# Fitting an antibody to a basic and hydrophobic site on a Pseudomonas DUF6088 protein

This site on a DUF6088 family protein from Pseudomonas poses a mixed chemical problem. Arginines and a lysine, which need polar partners when buried, lie beside valines, leucines and an isoleucine, which favor nonpolar company. An antibody Fv has to accommodate both within one surface.

Target sequence: MKTLPQTILEQSRQLPEGGMLAARDFLHLGSRAAVDQAFSRLAKAGLLIRVLRGLYVAPVTSRFGTRAPAVEKVVQALAQKTQDVITDSGARAANGLG

Starting Fv: VH: QVQLQQSGAELVKPGASVKLSCKASGYNFILGWIYWVKQRPGQGLEWIGEIAFLLGTANFNEKFKSKATLTVDKSSSTAYMQLSSLTSEDSAVYYCTREGVKGYWGQGTLVTVSA VL: DIQMTQSPASLSVSVGETVTITCRASENIYDDVAWYQQKQGKSPQLLVYAADILKDGVPSRFSGSGSGTQYSLKINSLQSEDFGSYYCQHLDDDGLTFGGGTKLEIK

Each chain is numbered sequentially, with no antibody numbering scheme, and antibody residues are marked heavy or light. All structures here are predicted, and the changes in binding come from a computational assessment of those interfaces, not from experiment. Each candidate is made from the running best and compared with it, beginning with the starting Fv.

## Heavy p.Thr57Trp

This CDR-H2 mutation is predicted to impair binding. Heavy Thr57 donates a hydrogen bond to the backbone of target Val51 and lies against target Leu52. With tryptophan, the complex cannot be modelled confidently. A small hydroxyl-bearing side chain probably suits this close approach to the strand better than a bulky indole.

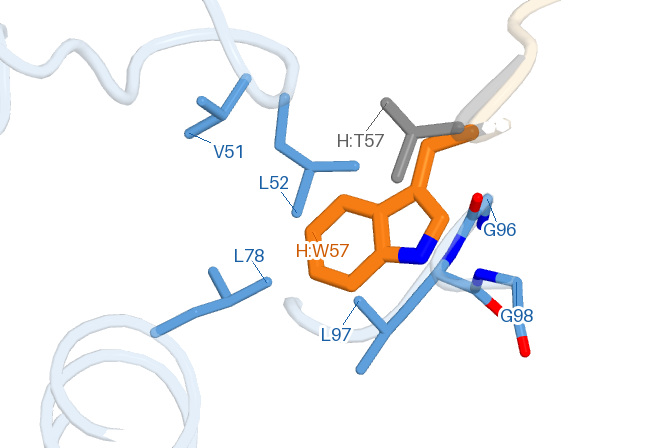
Heavy p.Thr57Trp, laid onto the earlier pose near target Val51, Leu52 and Leu78, with the old side chain gray, the new one orange and target residues blue. Here and below, any dashes link polar atoms that lie close in one sampled model; the description keeps to bonds found in a majority of the models.

## Heavy p.Glu50Asp

The predicted effect of shortening this CDR-H2 acid is negative. Heavy Glu50 forms a salt bridge with target Arg50, whereas the aspartate candidate has no reliable placement. Since the charge is unchanged, reach may be what matters.

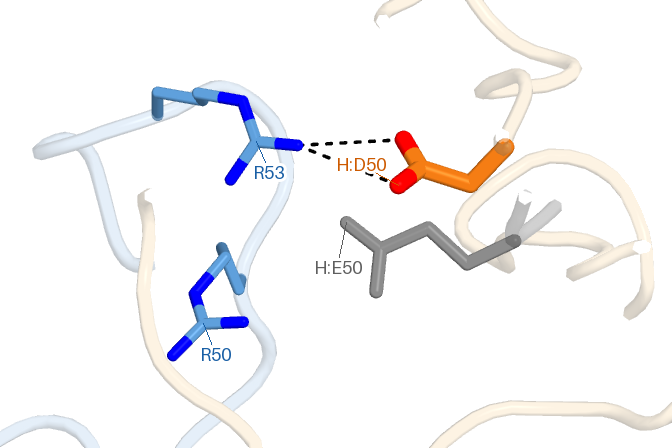
Heavy p.Glu50Asp beside target Arg50 and Arg53.

## Heavy p.Gly56Thr/p.Glu99Asp and light p.Leu91Arg

Together these leave predicted binding about the same. Heavy position 56 has no lasting contact either way, and heavy Asp99 gives up the glutamate's faint touch on target Ala43 and Lys44. In CDR-L3, light Arg91 still rests against target Lys44, but loses the leucine's backbone hydrogen bond and brings like charges together. Heavy Leu54 gains packing on target Val74, so gains and losses may cancel. The running best stays.

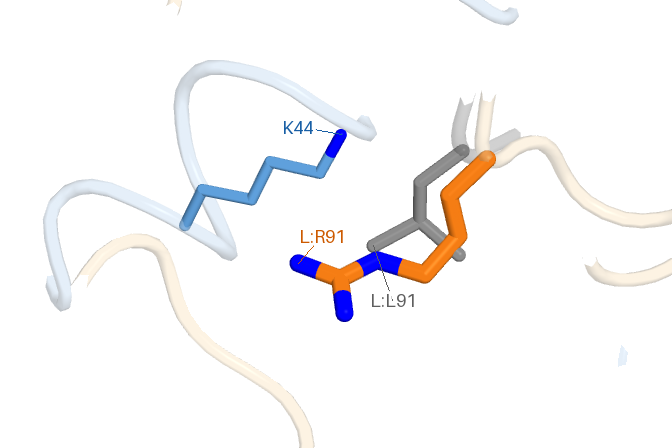
Light p.Leu91Arg next to target Lys44.

## Light p.Asp32Trp

Tryptophan at this CDR-L1 position is predicted to impair binding severely. Light Asp32 pairs with target Lys44, and its replacement leaves no trustworthy model of the complex. The large ring probably fits poorly in this polar spot, and it cannot supply the lost charge.

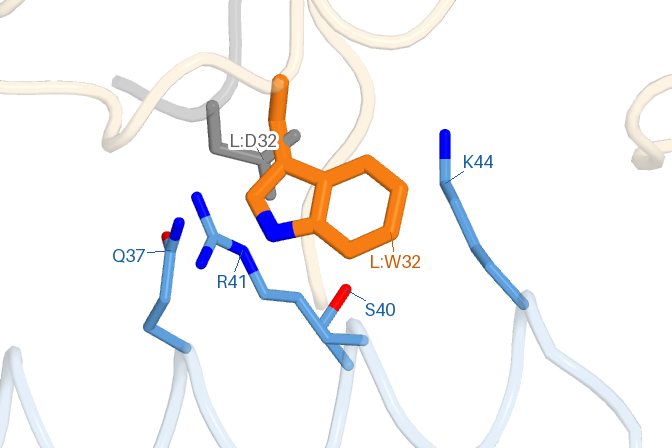
Light p.Asp32Trp among target Gln37, Ser40, Arg41 and Lys44.

## Heavy p.Gly32Tyr

This CDR-H1 mutation is predicted to improve binding and becomes the running best. The glycine makes no persistent contact, while the tyrosine lies against target Gly46, plausibly covering unused surface. Heavy Ile30 also picks up target Ala68. Farther away, light Asp32 switches its salt bridge from target Lys44 to Arg41, and light Asp93 loses a backbone hydrogen bond to target Arg53, so the change extends beyond the ring.

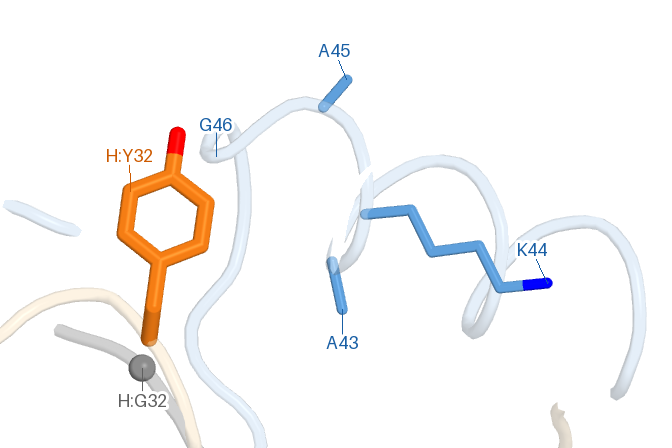
Heavy p.Gly32Tyr by target Ala43, Lys44, Ala45 and Gly46.

## Light p.Asp31Gly

Predicted binding hardly moves, and the mutation is not kept. In CDR-L1, light Asp31 only grazes target Arg41, and glycine brushes that residue and target Gln37. An acid near an arginine seems to contribute little unless the two actually pair.

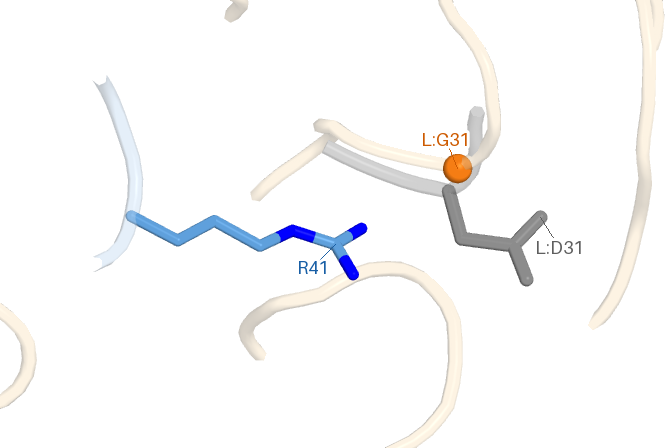
Light p.Asp31Gly near target Arg41.

## Heavy p.Leu54Ile

The predicted effect is neutral. Heavy Leu54 in CDR-H2 skims a nonpolar patch that includes target Ile49, Val51, Pro69 and Val71. Isoleucine settles more firmly on target Ile49 and Pro69, but that does not translate into a gain, and leucine stays.

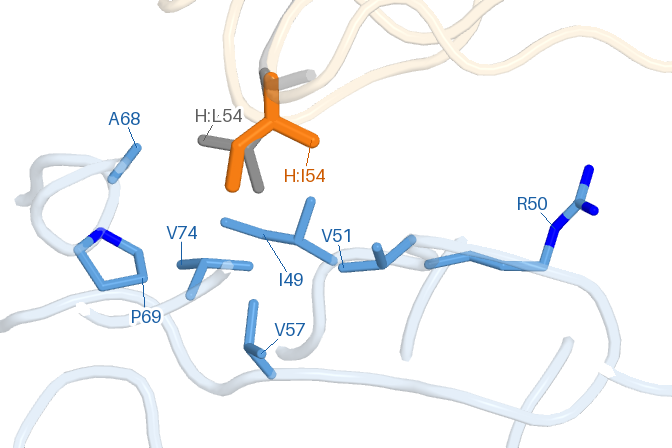
Heavy p.Leu54Ile facing target Ile49, Val51, Pro69 and their neighbors.

## Heavy p.Trp33Phe/p.Gly100Gln and light p.Leu91Ser

The combination is predicted to improve binding, and all three mutations are carried forward. In CDR-H1, heavy Phe33 gives up the indole's hydrogen bond to the backbone of target Arg50 but spreads across target Arg50, Val51 and Leu52. Light Ser91 trades the leucine's contacts with target Lys44 for a backbone hydrogen bond to target Ser40. Heavy Gln100 in CDR-H3 only brushes target Ala43.

The antibody also reseats itself. Heavy Ile30 moves from target Ala68 to Val71, heavy Leu31 moves from target Ile49 to Val51 and Pro69, and heavy Asn28 releases the backbone of target Thr66. Better nonpolar fit is a plausible explanation, though no single mutation can take the credit.

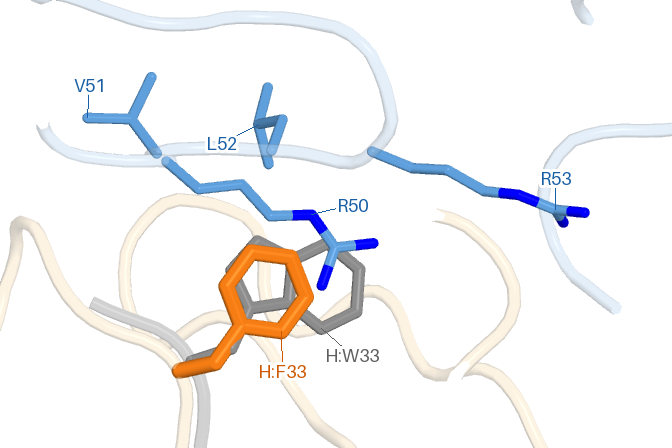
Heavy p.Trp33Phe over target Arg50, Val51, Leu52 and Arg53, with the old binder laid onto the new pose.

## Heavy p.Tyr35Arg

This change makes little difference to predicted binding and is left behind. Heavy Tyr35 in CDR-H1 hydrogen-bonds to target Arg50, and arginine replaces that bond with neighboring positive charges. Light Asp94 also ends up near target Asp36. Both look unfavorable, so the contacts do not explain the tolerance.

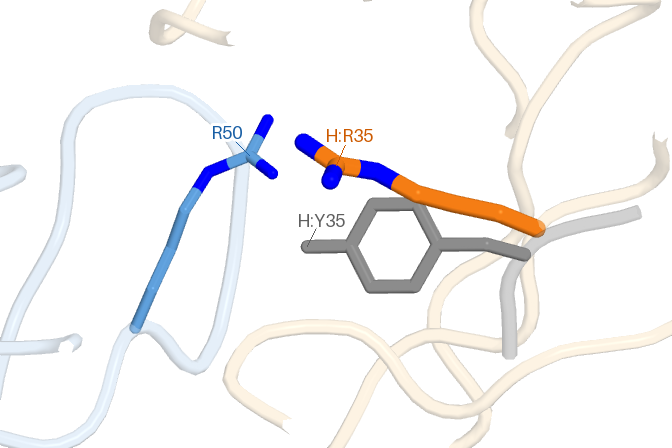
Heavy p.Tyr35Arg alongside target Arg50.

## Light p.His90Gln

Here the predicted effect is strongly negative. Light His90 in CDR-L3 hydrogen-bonds to target Gln37, and glutamine keeps no stable contact. The binding orientation changes: heavy Ile30 leaves target Val71, and heavy Leu31 returns from target Val51 and Pro69 to Ile49. New packing by heavy Leu55 on target Val51 and Val74 does not compensate. The histidine may help hold the whole Fv in register.

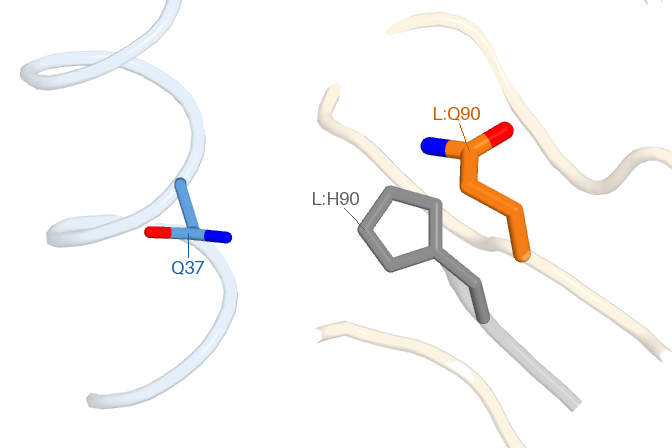
Light p.His90Gln opposite target Gln37.

## Light p.Asp32Glu

One extra methylene is predicted to impair binding sharply. In the running best, light Asp32 hydrogen-bonds to target Ser40. Glutamate forms salt bridges with target Arg41 and Lys44, which looks attractive, but the Fv shifts. Heavy Leu31 loses target Val71, heavy Phe33 loses target Val51, and heavy Tyr35 loses target Arg50. Taken with the tryptophan result, this suggests that the position needs a short side chain.

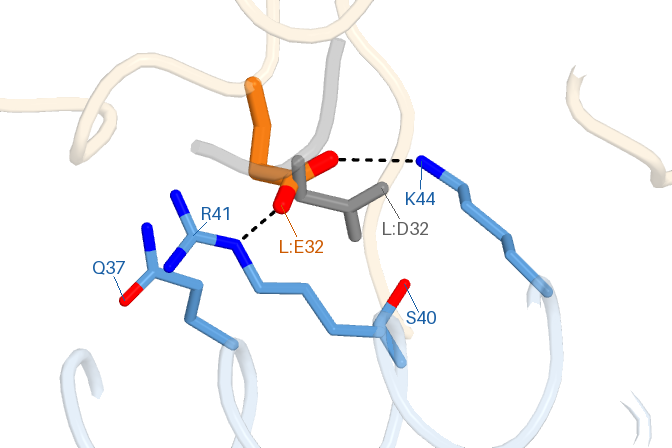
Light p.Asp32Glu amid target Gln37, Ser40, Arg41 and Lys44.

## Heavy p.Gly103Tyr

The predicted effect is positive, making this the running best. Heavy Gly103 in CDR-H3 has no regular partner, whereas tyrosine rests on target Lys44, taking over from heavy Val101. An aromatic face suits the long aliphatic stem of lysine and probably covers it better. Heavy Asn59 also gains a hydrogen bond to target Arg53.

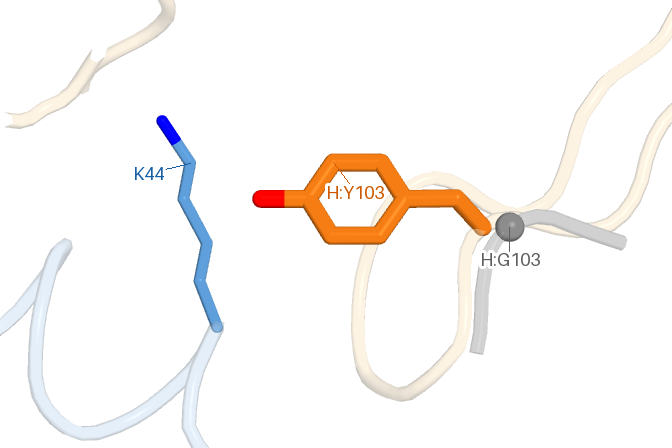
Heavy p.Gly103Tyr against target Lys44.

## Heavy p.Val101Arg and light p.Asp31Gly/p.Asp93Glu

Predicted binding is essentially unchanged, so none of these is adopted. Heavy position 101 stays at the fringe of target Ala43, Lys44 and Gly46, and light Gly31 drops a backbone hydrogen bond to target Arg41. In CDR-L3, light Glu93 keeps the aspartate's salt bridge to target Arg50 and its hydrogen bond to the backbone of target Gly54. It loses the salt bridge to target Arg53 and the backbone bond to Arg50, but reaches target Tyr56. Either acid appears workable, at least in this combination.

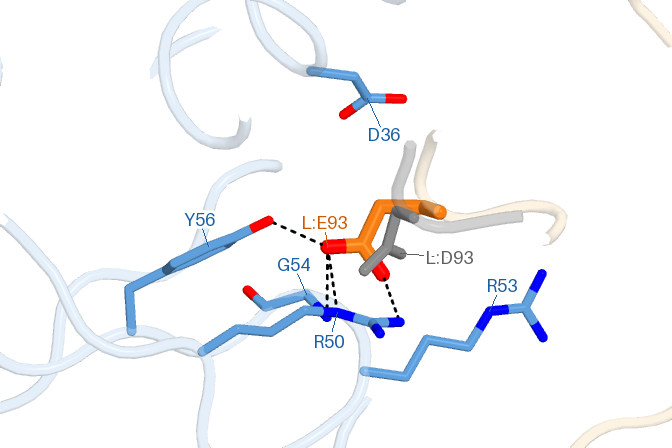
Light p.Asp93Glu with target Asp36, Arg50, Arg53, Gly54 and Tyr56.

## Heavy p.Ala52Val/p.Tyr103Leu and light p.Ile29Leu

These mutations are predicted to impair binding substantially. Heavy Val52 in CDR-H2, like the alanine, only skims target Val51 and Leu52, while light Leu29 gains a backbone hydrogen bond to target Gln37. Heavy Leu103 fails to keep the tyrosine's hold on target Lys44. Heavy Glu99 also loses its salt bridge to that lysine, heavy Leu54 leaves target Leu52, and heavy Asn59 loses its bond to target Arg53. Removing the ring is a reasonable suspect, but the other mutations may share the cost.

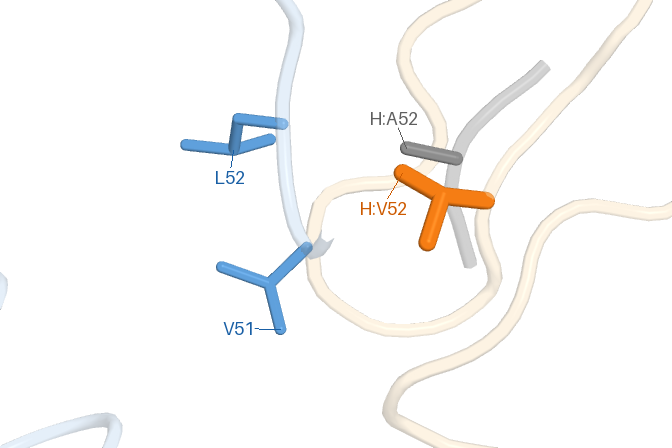
Heavy p.Ala52Val near target Val51 and Leu52.

## Heavy p.Ile30Val

Trimming this CDR-H1 side chain has no clear predicted effect, and isoleucine is retained. Both residues contact target Val71, so the extra carbon seems dispensable. Light Ser91 loses its backbone hydrogen bond to target Ser40 without an evident penalty.

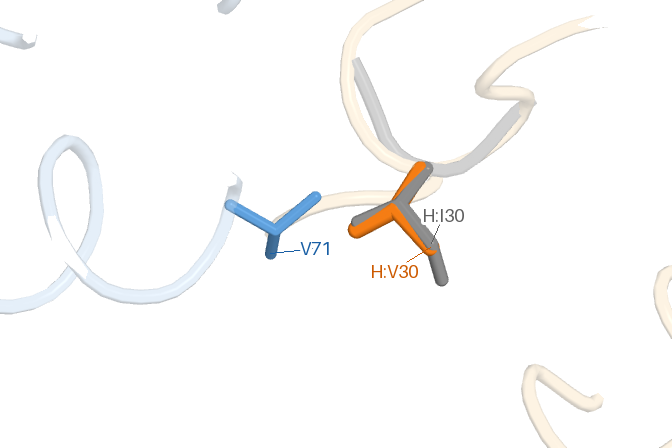
Heavy p.Ile30Val against target Val71.

## Light p.Asp93Val

Valine is predicted to impair binding. Light Asp93 bridges target Arg50 and Arg53 and bonds to the backbone of target Gly54, while valine keeps only a main-chain hydrogen bond to Arg53. Heavy Phe33 also loses target Val51, light Tyr30 loses target Ala34, and light Ser91 loses target Ser40. Given the apparent tolerance of glutamate, the carboxylate is probably what counts.

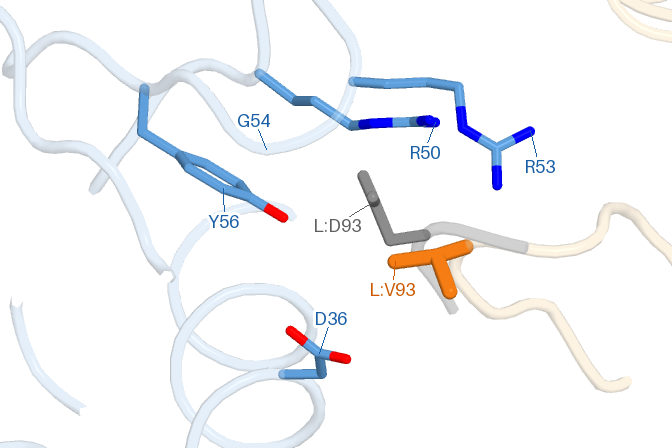
Light p.Asp93Val near target Asp36, Arg50, Arg53, Gly54 and Tyr56.

## Heavy p.Tyr32Val/p.Tyr35Ile and light p.Tyr30Gly

Replacing these tyrosines has a large negative predicted effect. Heavy Val32 loses the ring's packing, by now on target Ile49, and heavy Ile35 cannot hydrogen-bond to target Arg50. In CDR-L1, light Tyr30 covers target Ala34 and Gln37 and bonds through its backbone to target Arg41, whereas glycine only grazes target Ala33 and Gln37.

The Fv moves, and light Ser91 releases target Ser40 and Lys44. A new salt bridge from heavy Glu99 to target Arg50 does not rescue it. Because arginine is tolerated at heavy position 35, lost aromatic packing at the other positions is a plausible cause, though not an isolated one.

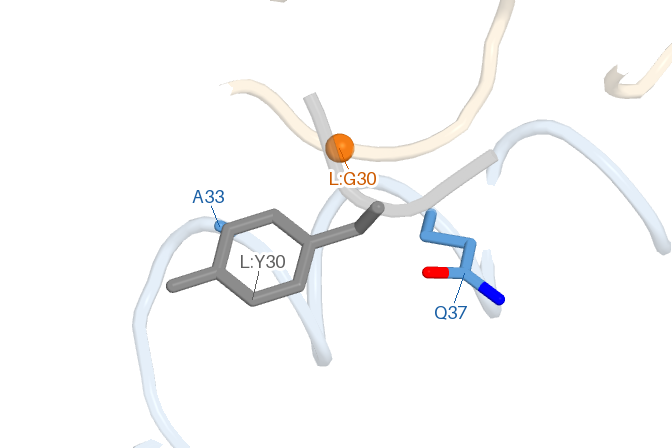
Light p.Tyr30Gly by target Ala33 and Gln37, with the old binder laid onto the new pose.

## Heavy p.Leu31Met/p.Gln100Arg and light p.Asp94Ser

This candidate is predicted to impair binding greatly. Heavy Leu31 sits among target Val51, Pro69, Val71 and Val74, but in the altered pose methionine lies on target Ile49, Pro59, Thr66 and Ala68. Heavy Gln100, which now engages target Arg50 through packing and a bond to its backbone, gives way to an arginine that bonds to the backbone of target Lys44 and Ala45. Light Ser94 in CDR-L3 forfeits the salt bridge to target Arg53.

Heavy Ile30, Tyr32 and Leu54 also lose their nonpolar partners, despite gains by heavy Leu55 and Thr57. The damage probably reflects a general loss of register and cannot be assigned to one mutation.

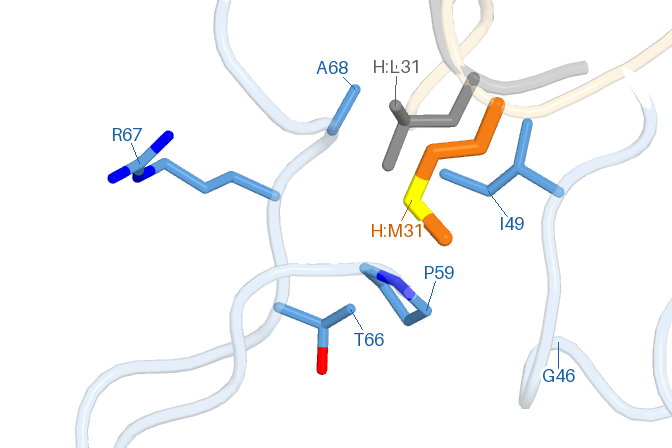
Heavy p.Leu31Met near target Ile49, Pro59, Thr66 and Ala68, with the old binder laid onto the new pose.

## The resulting Fv

The best design overall carries heavy p.Gly32Tyr/p.Trp33Phe/p.Gly100Gln/p.Gly103Tyr and light p.Leu91Ser. It is predicted to bind far better than the starting Fv, with moderate confidence in the modelled interface.

Final Fv: VH: QVQLQQSGAELVKPGASVKLSCKASGYNFILYFIYWVKQRPGQGLEWIGEIAFLLGTANFNEKFKSKATLTVDKSSSTAYMQLSSLTSEDSAVYYCTREQVKYYWGQGTLVTVSA VL: DIQMTQSPASLSVSVGETVTITCRASENIYDDVAWYQQKQGKSPQLLVYAADILKDGVPSRFSGSGSGTQYSLKINSLQSEDFGSYYCQHSDDDGLTFGGGTKLEIK

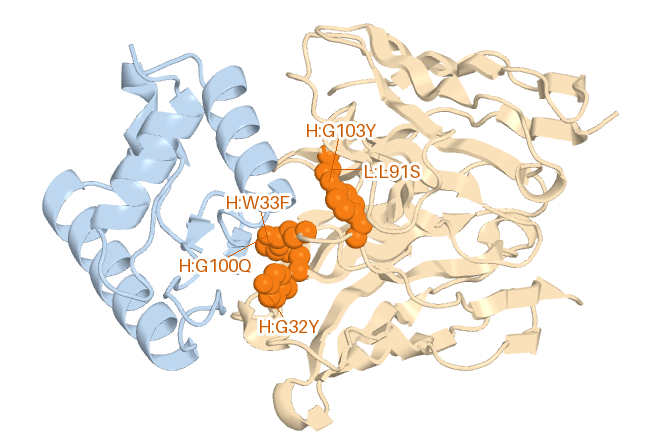
The final complex, with the target pale blue, the binder pale orange and the side chains that differ from the start as orange spheres.

## What this target wants

On the nonpolar side, the predictions favor branched aliphatic residues at heavy positions 30 and 31, facing target Val51, Pro69, Val71 and Val74, with heavy Leu54 and Leu55 on target Leu52. Aromatic rings supply further cover: heavy Phe33 on the strand from target Arg50 to Leu52, heavy Tyr32 on target Ile49, heavy Tyr103 on target Lys44, and light Tyr30 on target Ala34 and Gln37. The glycine-to-tyrosine mutations are the clearest individual predicted gains.

On the basic side, they favor acids of the appropriate length. Heavy Glu50 reaches target Arg50, light Asp93 spans target Arg50 and Arg53, and light Asp94 adds to the hold on Arg53. The short light Asp32 fits by target Ser40 and Lys44, supported by heavy Glu99 and light Ser91.

The predictions argue against tryptophan at heavy position 57, a shorter acid at heavy 50, larger side chains at light 32, glutamine in place of light His90, and loss of the acid at light 93. An added salt bridge is no guarantee of better predicted binding when it displaces the heavy chain's nonpolar packing.